The target was a GAF domain-containing protein from Streptomyces.

Target sequence: MPRSAFAEAALSTALRCVRSPRGLLHVADPLIGPQLEAHQGIPDALLDHLTRGPDGAGRGPATDAMREGRRGALTDGLADARLTEETRQALRAAGIGHAWYAPLRSASGESSGVITLYGPPPGPAPTETEWKALDLVVAQAGEWLDWHRRTVMLDALEQLHAQGRALAGKGRG

Starting minibinder sequence: RRRRRRRRDRLRRLAEYAAKFLLRVNARLDAAAANGDDPSSDDIFKIVLEPFPELQAEMEEELEEEEE

Here is the predicted structure of the unmutated complex.
Amino acid sequence: MPRSAFAEAALSTALRCVRSPRGLLHVADPLIGPQLEAHQGIPDALLDHLTRGPDGAGRGPATDAMREGRRGALTDGLADARLTEETRQALRAAGIGHAWYAPLRSASGESSGVITLYGPPPGPAPTETEWKALDLVVAQAGEWLDWHRRTVMLDALEQLHAQGRALAGKGRG
Amino acid sequence: RRRRRRRRDRLRRLAEYAAKFLLRVNARLDAAAANGDDPSSDDIFKIVLEPFPELQAEMEEELEEEEE
């Protein structure tokens, strides 16, 4: 199953758990920072802004939640210093006034990504029951993404060792 | 070497169960939508929990077979 297809399914399921129409899924990348891997319910203008702005460059509330391995929230009208005013206005233009961030943690304890859940102003936080359902979904997403990252990393190391042996054999002359 | 391969196999199986879980939950939610249902948050939680007993039992059996 490709990572993008998995991310789309995980995001769709997570959004349905909290009955939210809008969200993002970022995947951690140790070389190039968090990558937006899936989105739902995001207007094109907002999507362009989120992928090109400072919040898409590995800074902001989603990245902090992922790095810290703890839920994050923007519940005070998106009043957060980590957002630029341009980002805040783009979110509001899309009808977004709340954001919740759920890190995708595996049993190993590392976060391999983060799901962002957007809500309208004024919007209720997810209920305890909704959070319980979401916790199960994000735990499974975290397990899969952790495996995928480890698999890709191991394949890359094996490729480098094979290339290094080939180059060393050539130079041994 | 054999130990690293066994750990890789275990991690791969956990990832396969995660994918099966998501696909089963999505299929149930899609079926509800096709029937015109508007499930409550409690109903959604029950749908999410439904695959867990079966997947957990399968995983526990496989882990027991792999341990010393």
């Amino acid at each position: 199953m490709p990572r993008s297809a998995f991310a789309e399914a995980a995001l769709s399921t997570a959004l349905r758990c909290v009955r939210s129409p809008r969200g993002l899924l970022h995947v951690a990348d140790p070389l190039i920072g968090p990558q937006l891997e899936a989105h739902q319910g995001i207007p094109d203008a907002l999507l362009d802004h989120l992928t090109r702005g400072p919040d898409g460059a590995g800074r902001g509330p989603a990245t902090d939640a992922m790095r810290e391995g703890r839920r994050g929230a923007l519940t005070d009208g998106l009043a957060d210093a980590r957002l630029t005013e341009e980002t805040r206005q783009a979110l509001r233009a899309a009808g977004i006034g709340h954001a919740w961030y759920a890190p995708l943690r595996s049993a190993s304890g590392e976060s391999s990504g983060v799901i962002t859940l957007y809500g309208p102003p004024p919007g209720p936080a997810p209920t305890e029951t909704e959070w319980k359902a979401l916790d199960l979904v994000v735990a499974q997403a975290g397990e899969w993404l952790d495996w995928h990252r480890r698999t890709v990393m191991l394949d890359a190391l094996e490729q480098l060792h094979a290339q290094g042996r080939a180059l060393a054999g050539k130079g041994r002359g | 070497r054999r130990r690293r391969r066994r750990r890789r196999d275990r991690l791969r199986r956990l990832a396969e169960y995660a994918a099966k879980f998501l696909l089963r939950v999505n299929a149930r939610l899609d079926a509800a939508a096709a029937n015109g249902d508007d499930p409550s948050s409690d109903d959604i939680f029950k749908i999410v929990l439904e695959p867990f007993p079966e997947l957990q039992a399968e995983m526990e059996e496989e882990l027991e077979e792999e341990e010393e």

All structures and effects on binding described here were predicted computationally, not measured in a laboratory.

## Round 1

Leu14→His and Ala19→Ile changed binder residues that only grazed the target, the first at Glu143 and the second at Met1, Phe6 and Trp144. For this variant, predicted binding was about the same, and the starting design remained the template. Ile19 settled against all three of its neighbours, but lost contacts elsewhere may have offset this.

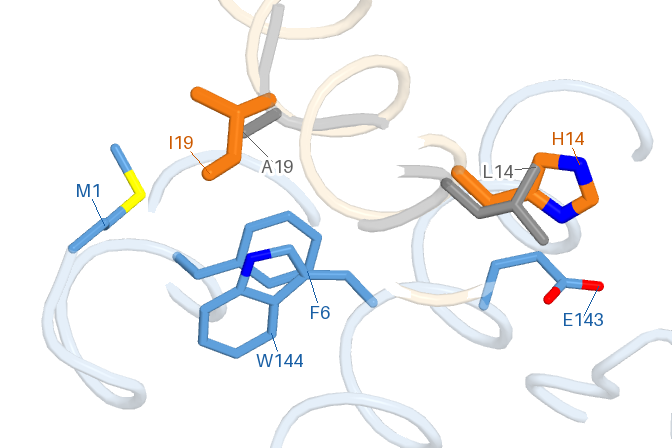
Ala19→Ile and Leu14→His, with old side chains in gray, new ones in orange, and target Met1, Phe6, Glu143 and Trp144 in blue. Here and below, any dashes link polar atoms that lie close in one sampled model; the discussion ignores those that don't recur across predictions.

## Round 2

Leu22→Ile altered a contact with target Phe6, Ala10 and Thr13, and Phe52→Tyr one with Leu136 and Gln140. When both were introduced, predicted binding improved, and the variant became the template. Ile22 met target Phe6, Ala9, Ala10, Gln140 and Ala141, whereas Tyr52 made no lasting contact. Isoleucine may better fit this largely nonpolar patch, although neither mutation was tested alone.

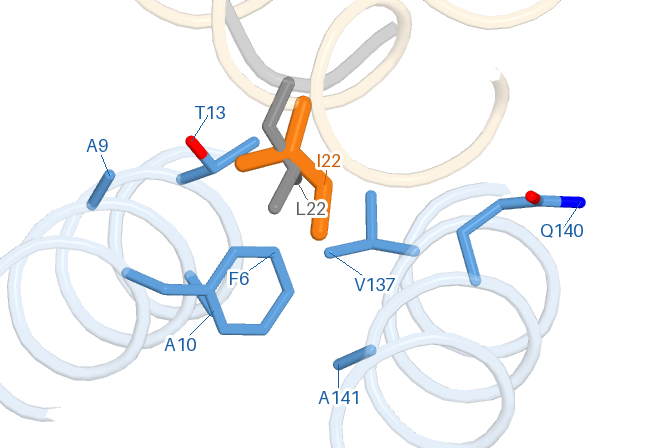
Leu22→Ile among target Phe6, Ala9, Ala10, Thr13, Gln140 and Ala141.

## Round 3

Arg12→Leu and Ala18→Gly replaced residues resting on target Trp147 and Gln140, respectively. Here the mutations sharply lowered predicted binding and were discarded. Leu12 still reached Trp147, while Gly18 only brushed Gln140. These modest changes hardly explain so large a loss; glycine may have destabilised the binder's first helix.

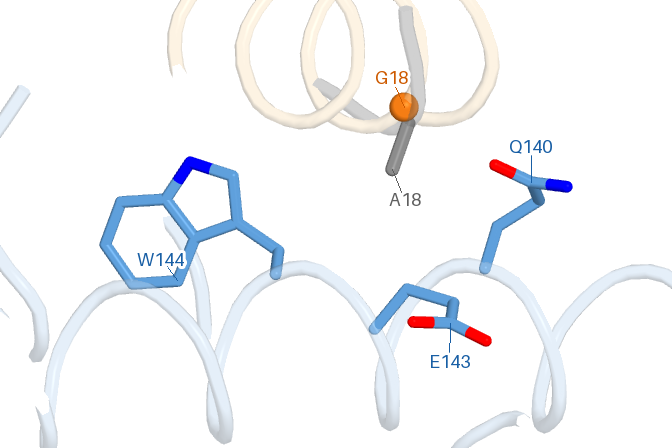
Ala18→Gly beside target Gln140, Glu143 and Trp144.

## Round 4

Arg12→Val and Ala15→Met changed two residues lying against target Trp147, with Ala15 also touching Trp144. The predicted consequence for complex formation was a gain, and both mutations entered the template. Val12 merely grazed target Thr151, but Met15 lay against Trp144, Trp147 and His148, with a backbone hydrogen bond to Trp144. Its flexible side chain plausibly filled this aromatic surface better than alanine. Binder Arg4 also gained a salt bridge to target Glu158.

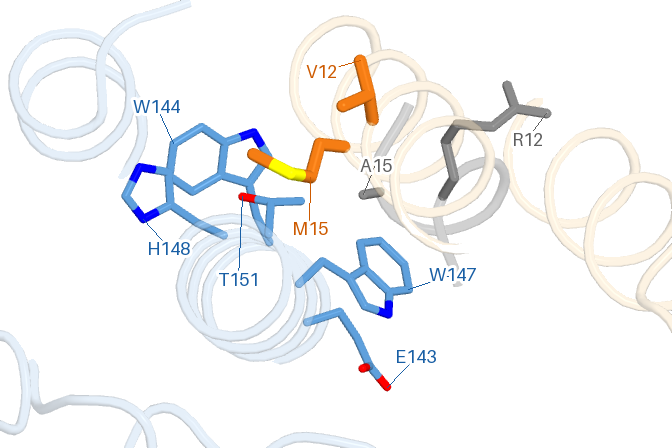
Ala15→Met and Arg12→Val near target Trp144, Trp147, His148 and Thr151.

## Round 5

Asn26→His replaced a residue hydrogen-bonded to target Ala9, Thr13 and Arg16, and Gln56→Leu one that skimmed Gln140. Following these mutations, the complex was predicted to be less stable, and the template was kept. His26 bonded to target Ser12 instead, and Leu56 had no persistent partner. The ring probably could not reproduce asparagine's hydrogen-bonding geometry.

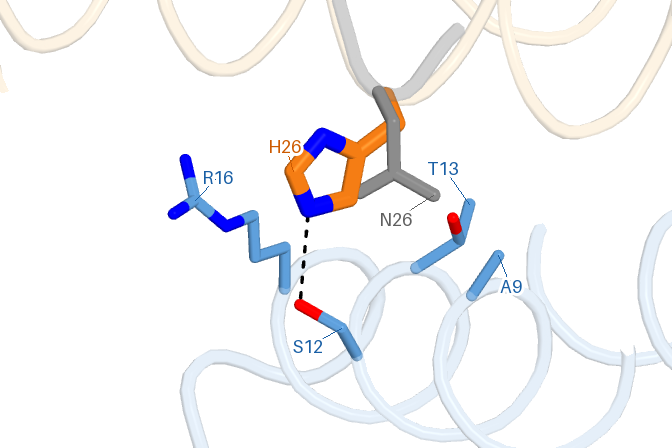
Asn26→His beside target Ala9, Ser12, Thr13 and Arg16.

## Round 6

Leu11→Gly removed a side chain touching target Trp147, Arg150 and Thr151, while Tyr17→Met changed one without a regular partner. Predicted binding was comparable to that of the template, which was retained. Gly11 made only glancing contact and Met17 stayed unengaged. Binder Arg7 reached target Trp147 and Leu154, perhaps compensating.

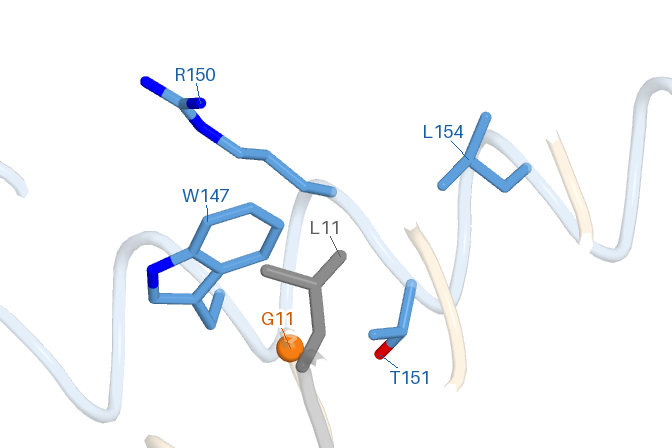
Leu11→Gly near target Trp147, Arg150, Thr151 and Leu154.

## Round 7

Leu11→Gln changed the same leucine, and Asp30→Ser replaced the salt-bridge partner of target Arg16. For this variant, the interface was predicted to bind far worse, and neither mutation was kept. Gln11 scarcely reached target Trp147, and the salt bridge disappeared. Since losing Leu11 had been tolerated in round 6, the missing charge was the likelier cause.

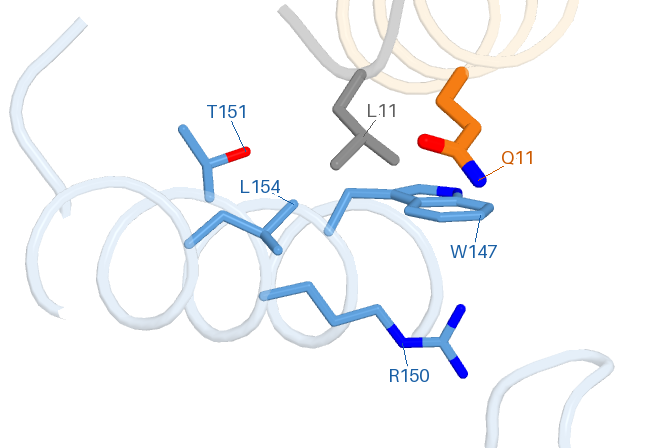
Leu11→Gln near target Trp147, Arg150, Thr151 and Leu154.

## Round 8

Ala18→His enlarged a residue now resting on target Trp144, and Asn26→Val removed the amide bonded to Ala9 and Thr13. When these were introduced, predicted binding declined, so the template stood. His18 gained a hydrogen bond to target Gln140, but nonpolar Val26 kept none of asparagine's bonds, which probably cost more.

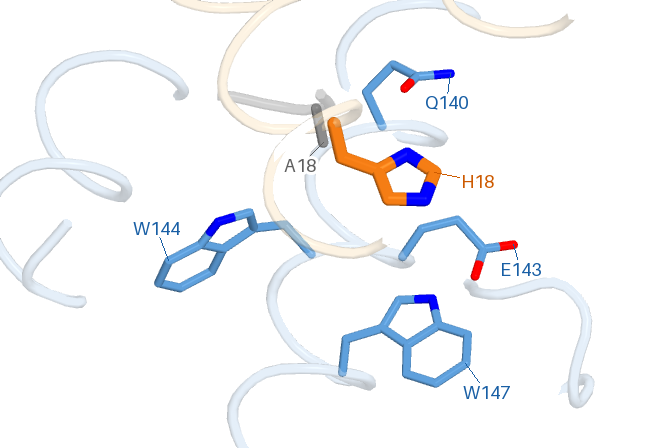
Ala18→His beside target Gln140, Glu143, Trp144 and Trp147.

## Round 9

Arg4→Glu reversed the charge paired with target Glu158, and Met15→Ala shortened the residue spanning Trp144, Trp147 and His148. Here the pair greatly lowered predicted binding and was dropped. Glu4 disengaged, possibly repelled by Glu158, and Ala15 retained only Trp147. Either loss could have dominated.

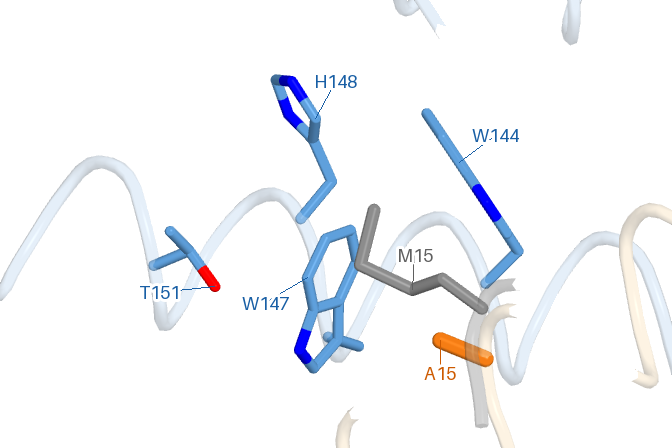
Met15→Ala near target Trp144, Trp147, His148 and Thr151.

## Round 10

Asp30→Glu lengthened the partner of target Arg16, and Val48→Pro replaced a residue touching Leu136. The modelled consequence for complex formation was a loss, leaving the template unchanged. Glu30 touched Arg16 without a salt bridge, and Pro48 lost hold of the target. Proline probably distorted the second helix, and the longer acid may have been poorly placed.

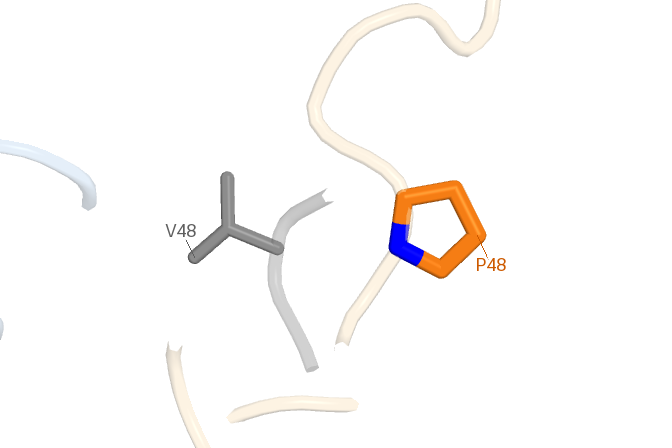
Val48→Pro, with the old binder overlaid on the new pose and no target residue near enough to draw.

## Round 11

Leu14→Lys and Ala18→Met changed residues lying on target Trp147 and Trp144, respectively. Following these mutations, the modelled complex was much less stable, and both were rejected. Lys14 retained its contact and Met18 spread over target Glu143, Trp144 and Trp147, but binder Arg4 lost its salt bridge. Bulk at position 18 may have displaced the helix.

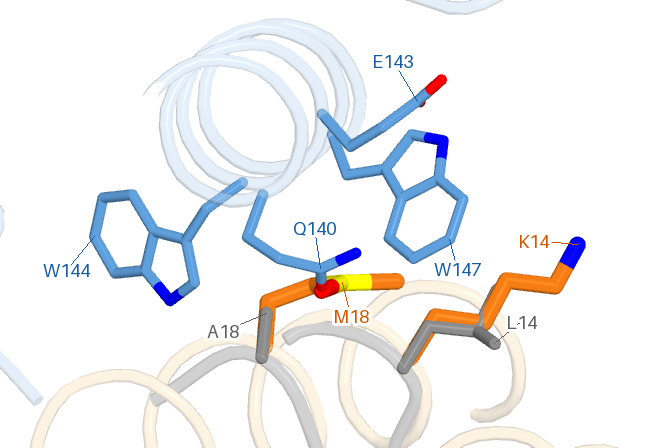
Ala18→Met and Leu14→Lys beside target Gln140, Glu143, Trp144 and Trp147.

## Round 12

Leu29→Gln altered a contact with target Arg16, and Tyr52→Arg replaced a ring that by now rested on Leu136 and Gln140. Against the template, the variant was predicted to bind worse and was set aside. Gln29 hydrogen-bonded to the backbone of target Thr13, but Arg52 found no stable partner. The new bond apparently did not repay the lost nonpolar packing.

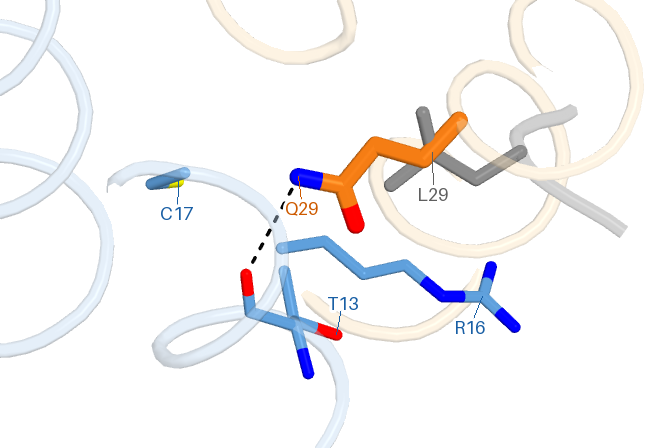
Leu29→Gln near target Thr13, Arg16 and Cys17.

## Round 13

Arg1→Ile removed a positive charge near target Arg165, and Met15→Leu changed the residue against Trp144, Trp147 and His148. For this variant, predicted binding was weaker, and the template was retained. Leu15 kept methionine's partners and Ile1 ended the like-charge pairing, so the contacts did not explain the result.

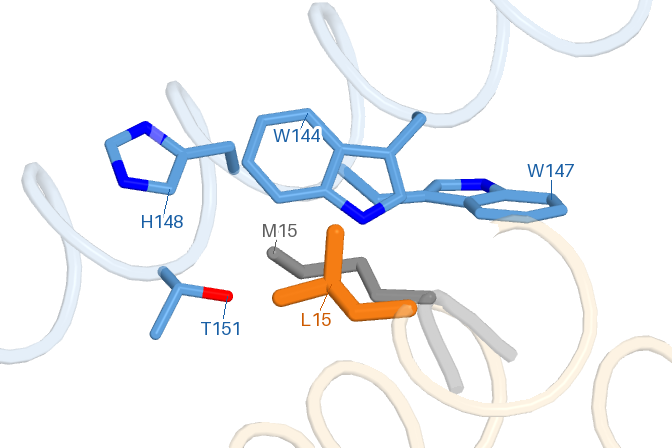
Met15→Leu near target Trp144, Trp147, His148 and Thr151.

## Round 14

Arg7→Gln changed a residue grazing target Leu154, and Ala18→Arg one touching Trp144. When both were introduced, predicted binding declined, and neither was carried forward. Gln7 settled on Leu154, while Arg18 hydrogen-bonded to target Gln140 and touched Glu143, Trp144 and Trp147. Extra contacts at position 18 again accompanied a loss, suggesting limited room there.

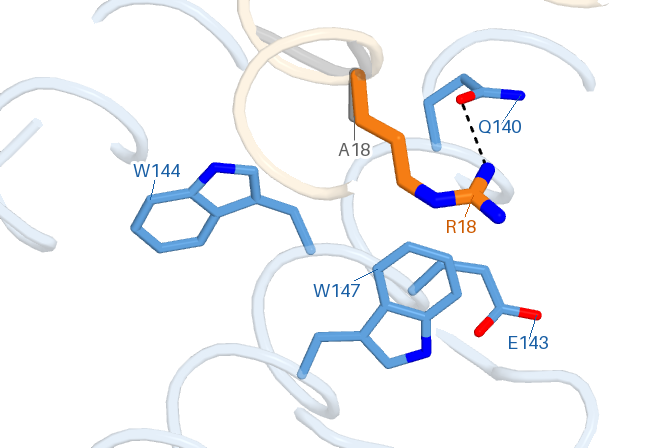
Ala18→Arg beside target Gln140, Glu143, Trp144 and Trp147.

## Round 15

Met15→Phe changed the residue on the target's aromatic patch, and Asp30→Ala removed the acid paired with target Arg16. Here predicted binding fell steeply, and the template stood. Phe15 held only target Trp147, and Ala30 could form no salt bridge. A rigid ring may fit less well than methionine, though the two effects were not separated.

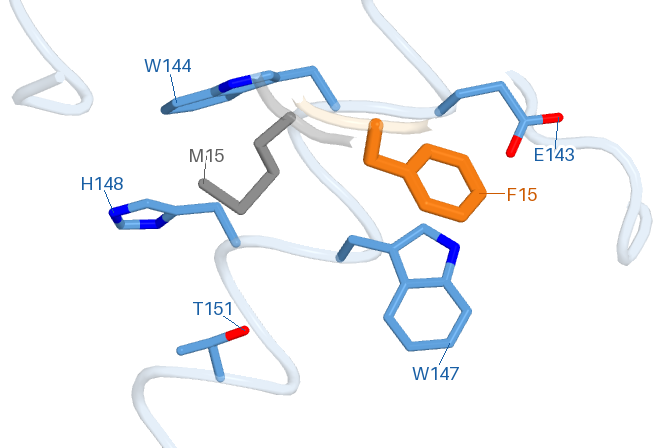
Met15→Phe near target Trp144, Trp147, His148 and Thr151.

## Round 16

Leu11→Gly again removed the side chain on target Trp147, Arg150 and Thr151, now with Met59→Gln, at a residue touching Gln140 and Trp147. The predicted consequence for binding was a loss, and the variant was discarded. Gly11 only brushed Trp147, and Gln59 disengaged. Because Leu11→Gly had been tolerated earlier, losing Met59 was the likelier cause, alone or in combination.

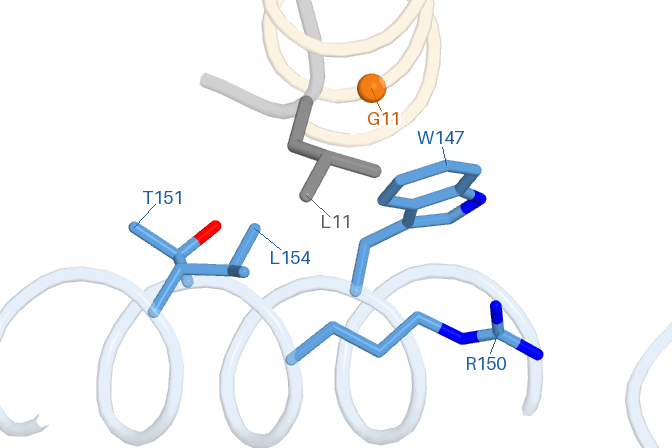
Leu11→Gly beside target Trp147, Arg150, Thr151 and Leu154.

## Round 17

Ile44→Thr and Val48→Trp replaced residues against target Arg19 and Leu136, respectively. Following these mutations, the complex was predicted to be far less stable, and neither was kept. Both positions lost contact, and binder Asn26 lost its hydrogen bonds to target Ala9 and Arg16. The bulky tryptophan may have forced the binder to shift.

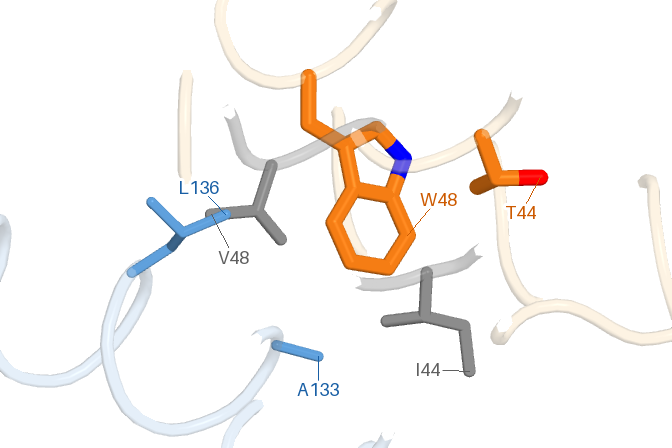
Val48→Trp and Ile44→Thr with target Ala133 and Leu136, the old binder overlaid on the new pose.

## The resulting design

The best design was the round 4 template, carrying Arg12→Val, Ala15→Met, Leu22→Ile and Phe52→Tyr. It was predicted to bind far better than the starting design, with a confidently modelled interface.

Final sequence: RRRRRRRRDRLVRLMEYAAKFILRVNARLDAAAANGDDPSSDDIFKIVLEPYPELQAEMEEELEEEEE

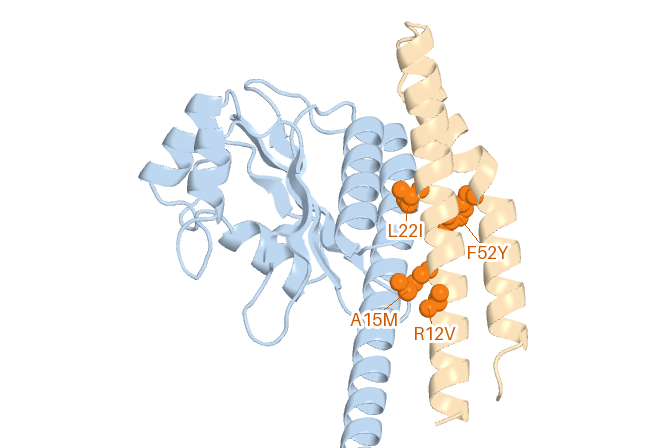
The final complex, with the target pale blue, the binder pale orange and the mutated side chains as orange spheres.

Because mutations came in pairs, preferences at single positions remain inferences. On the binder's first helix, the predictions favoured flexible, nonpolar Met15 against target Trp144, Trp147 and His148, small, helix-forming Ala18 beside it, and branched Ile22 against target Phe6, Ala9 and Val137. Polar anchors flanked this core: Arg4 paired with target Glu158, Asn26 bonded to target Ala9 and Thr13, and Asp30 paired with target Arg16. On the second helix, they favoured moderately sized hydrophobic residues at 44 and 48, an aromatic ring at 52 and methionine at 59.

The predictions disfavoured variants with glycine or bulky residues at 18, proline or tryptophan at 48, an acid at 4, or replacements for Met15, Asn26 or Asp30. Additional contacts alone did not reliably improve predicted binding.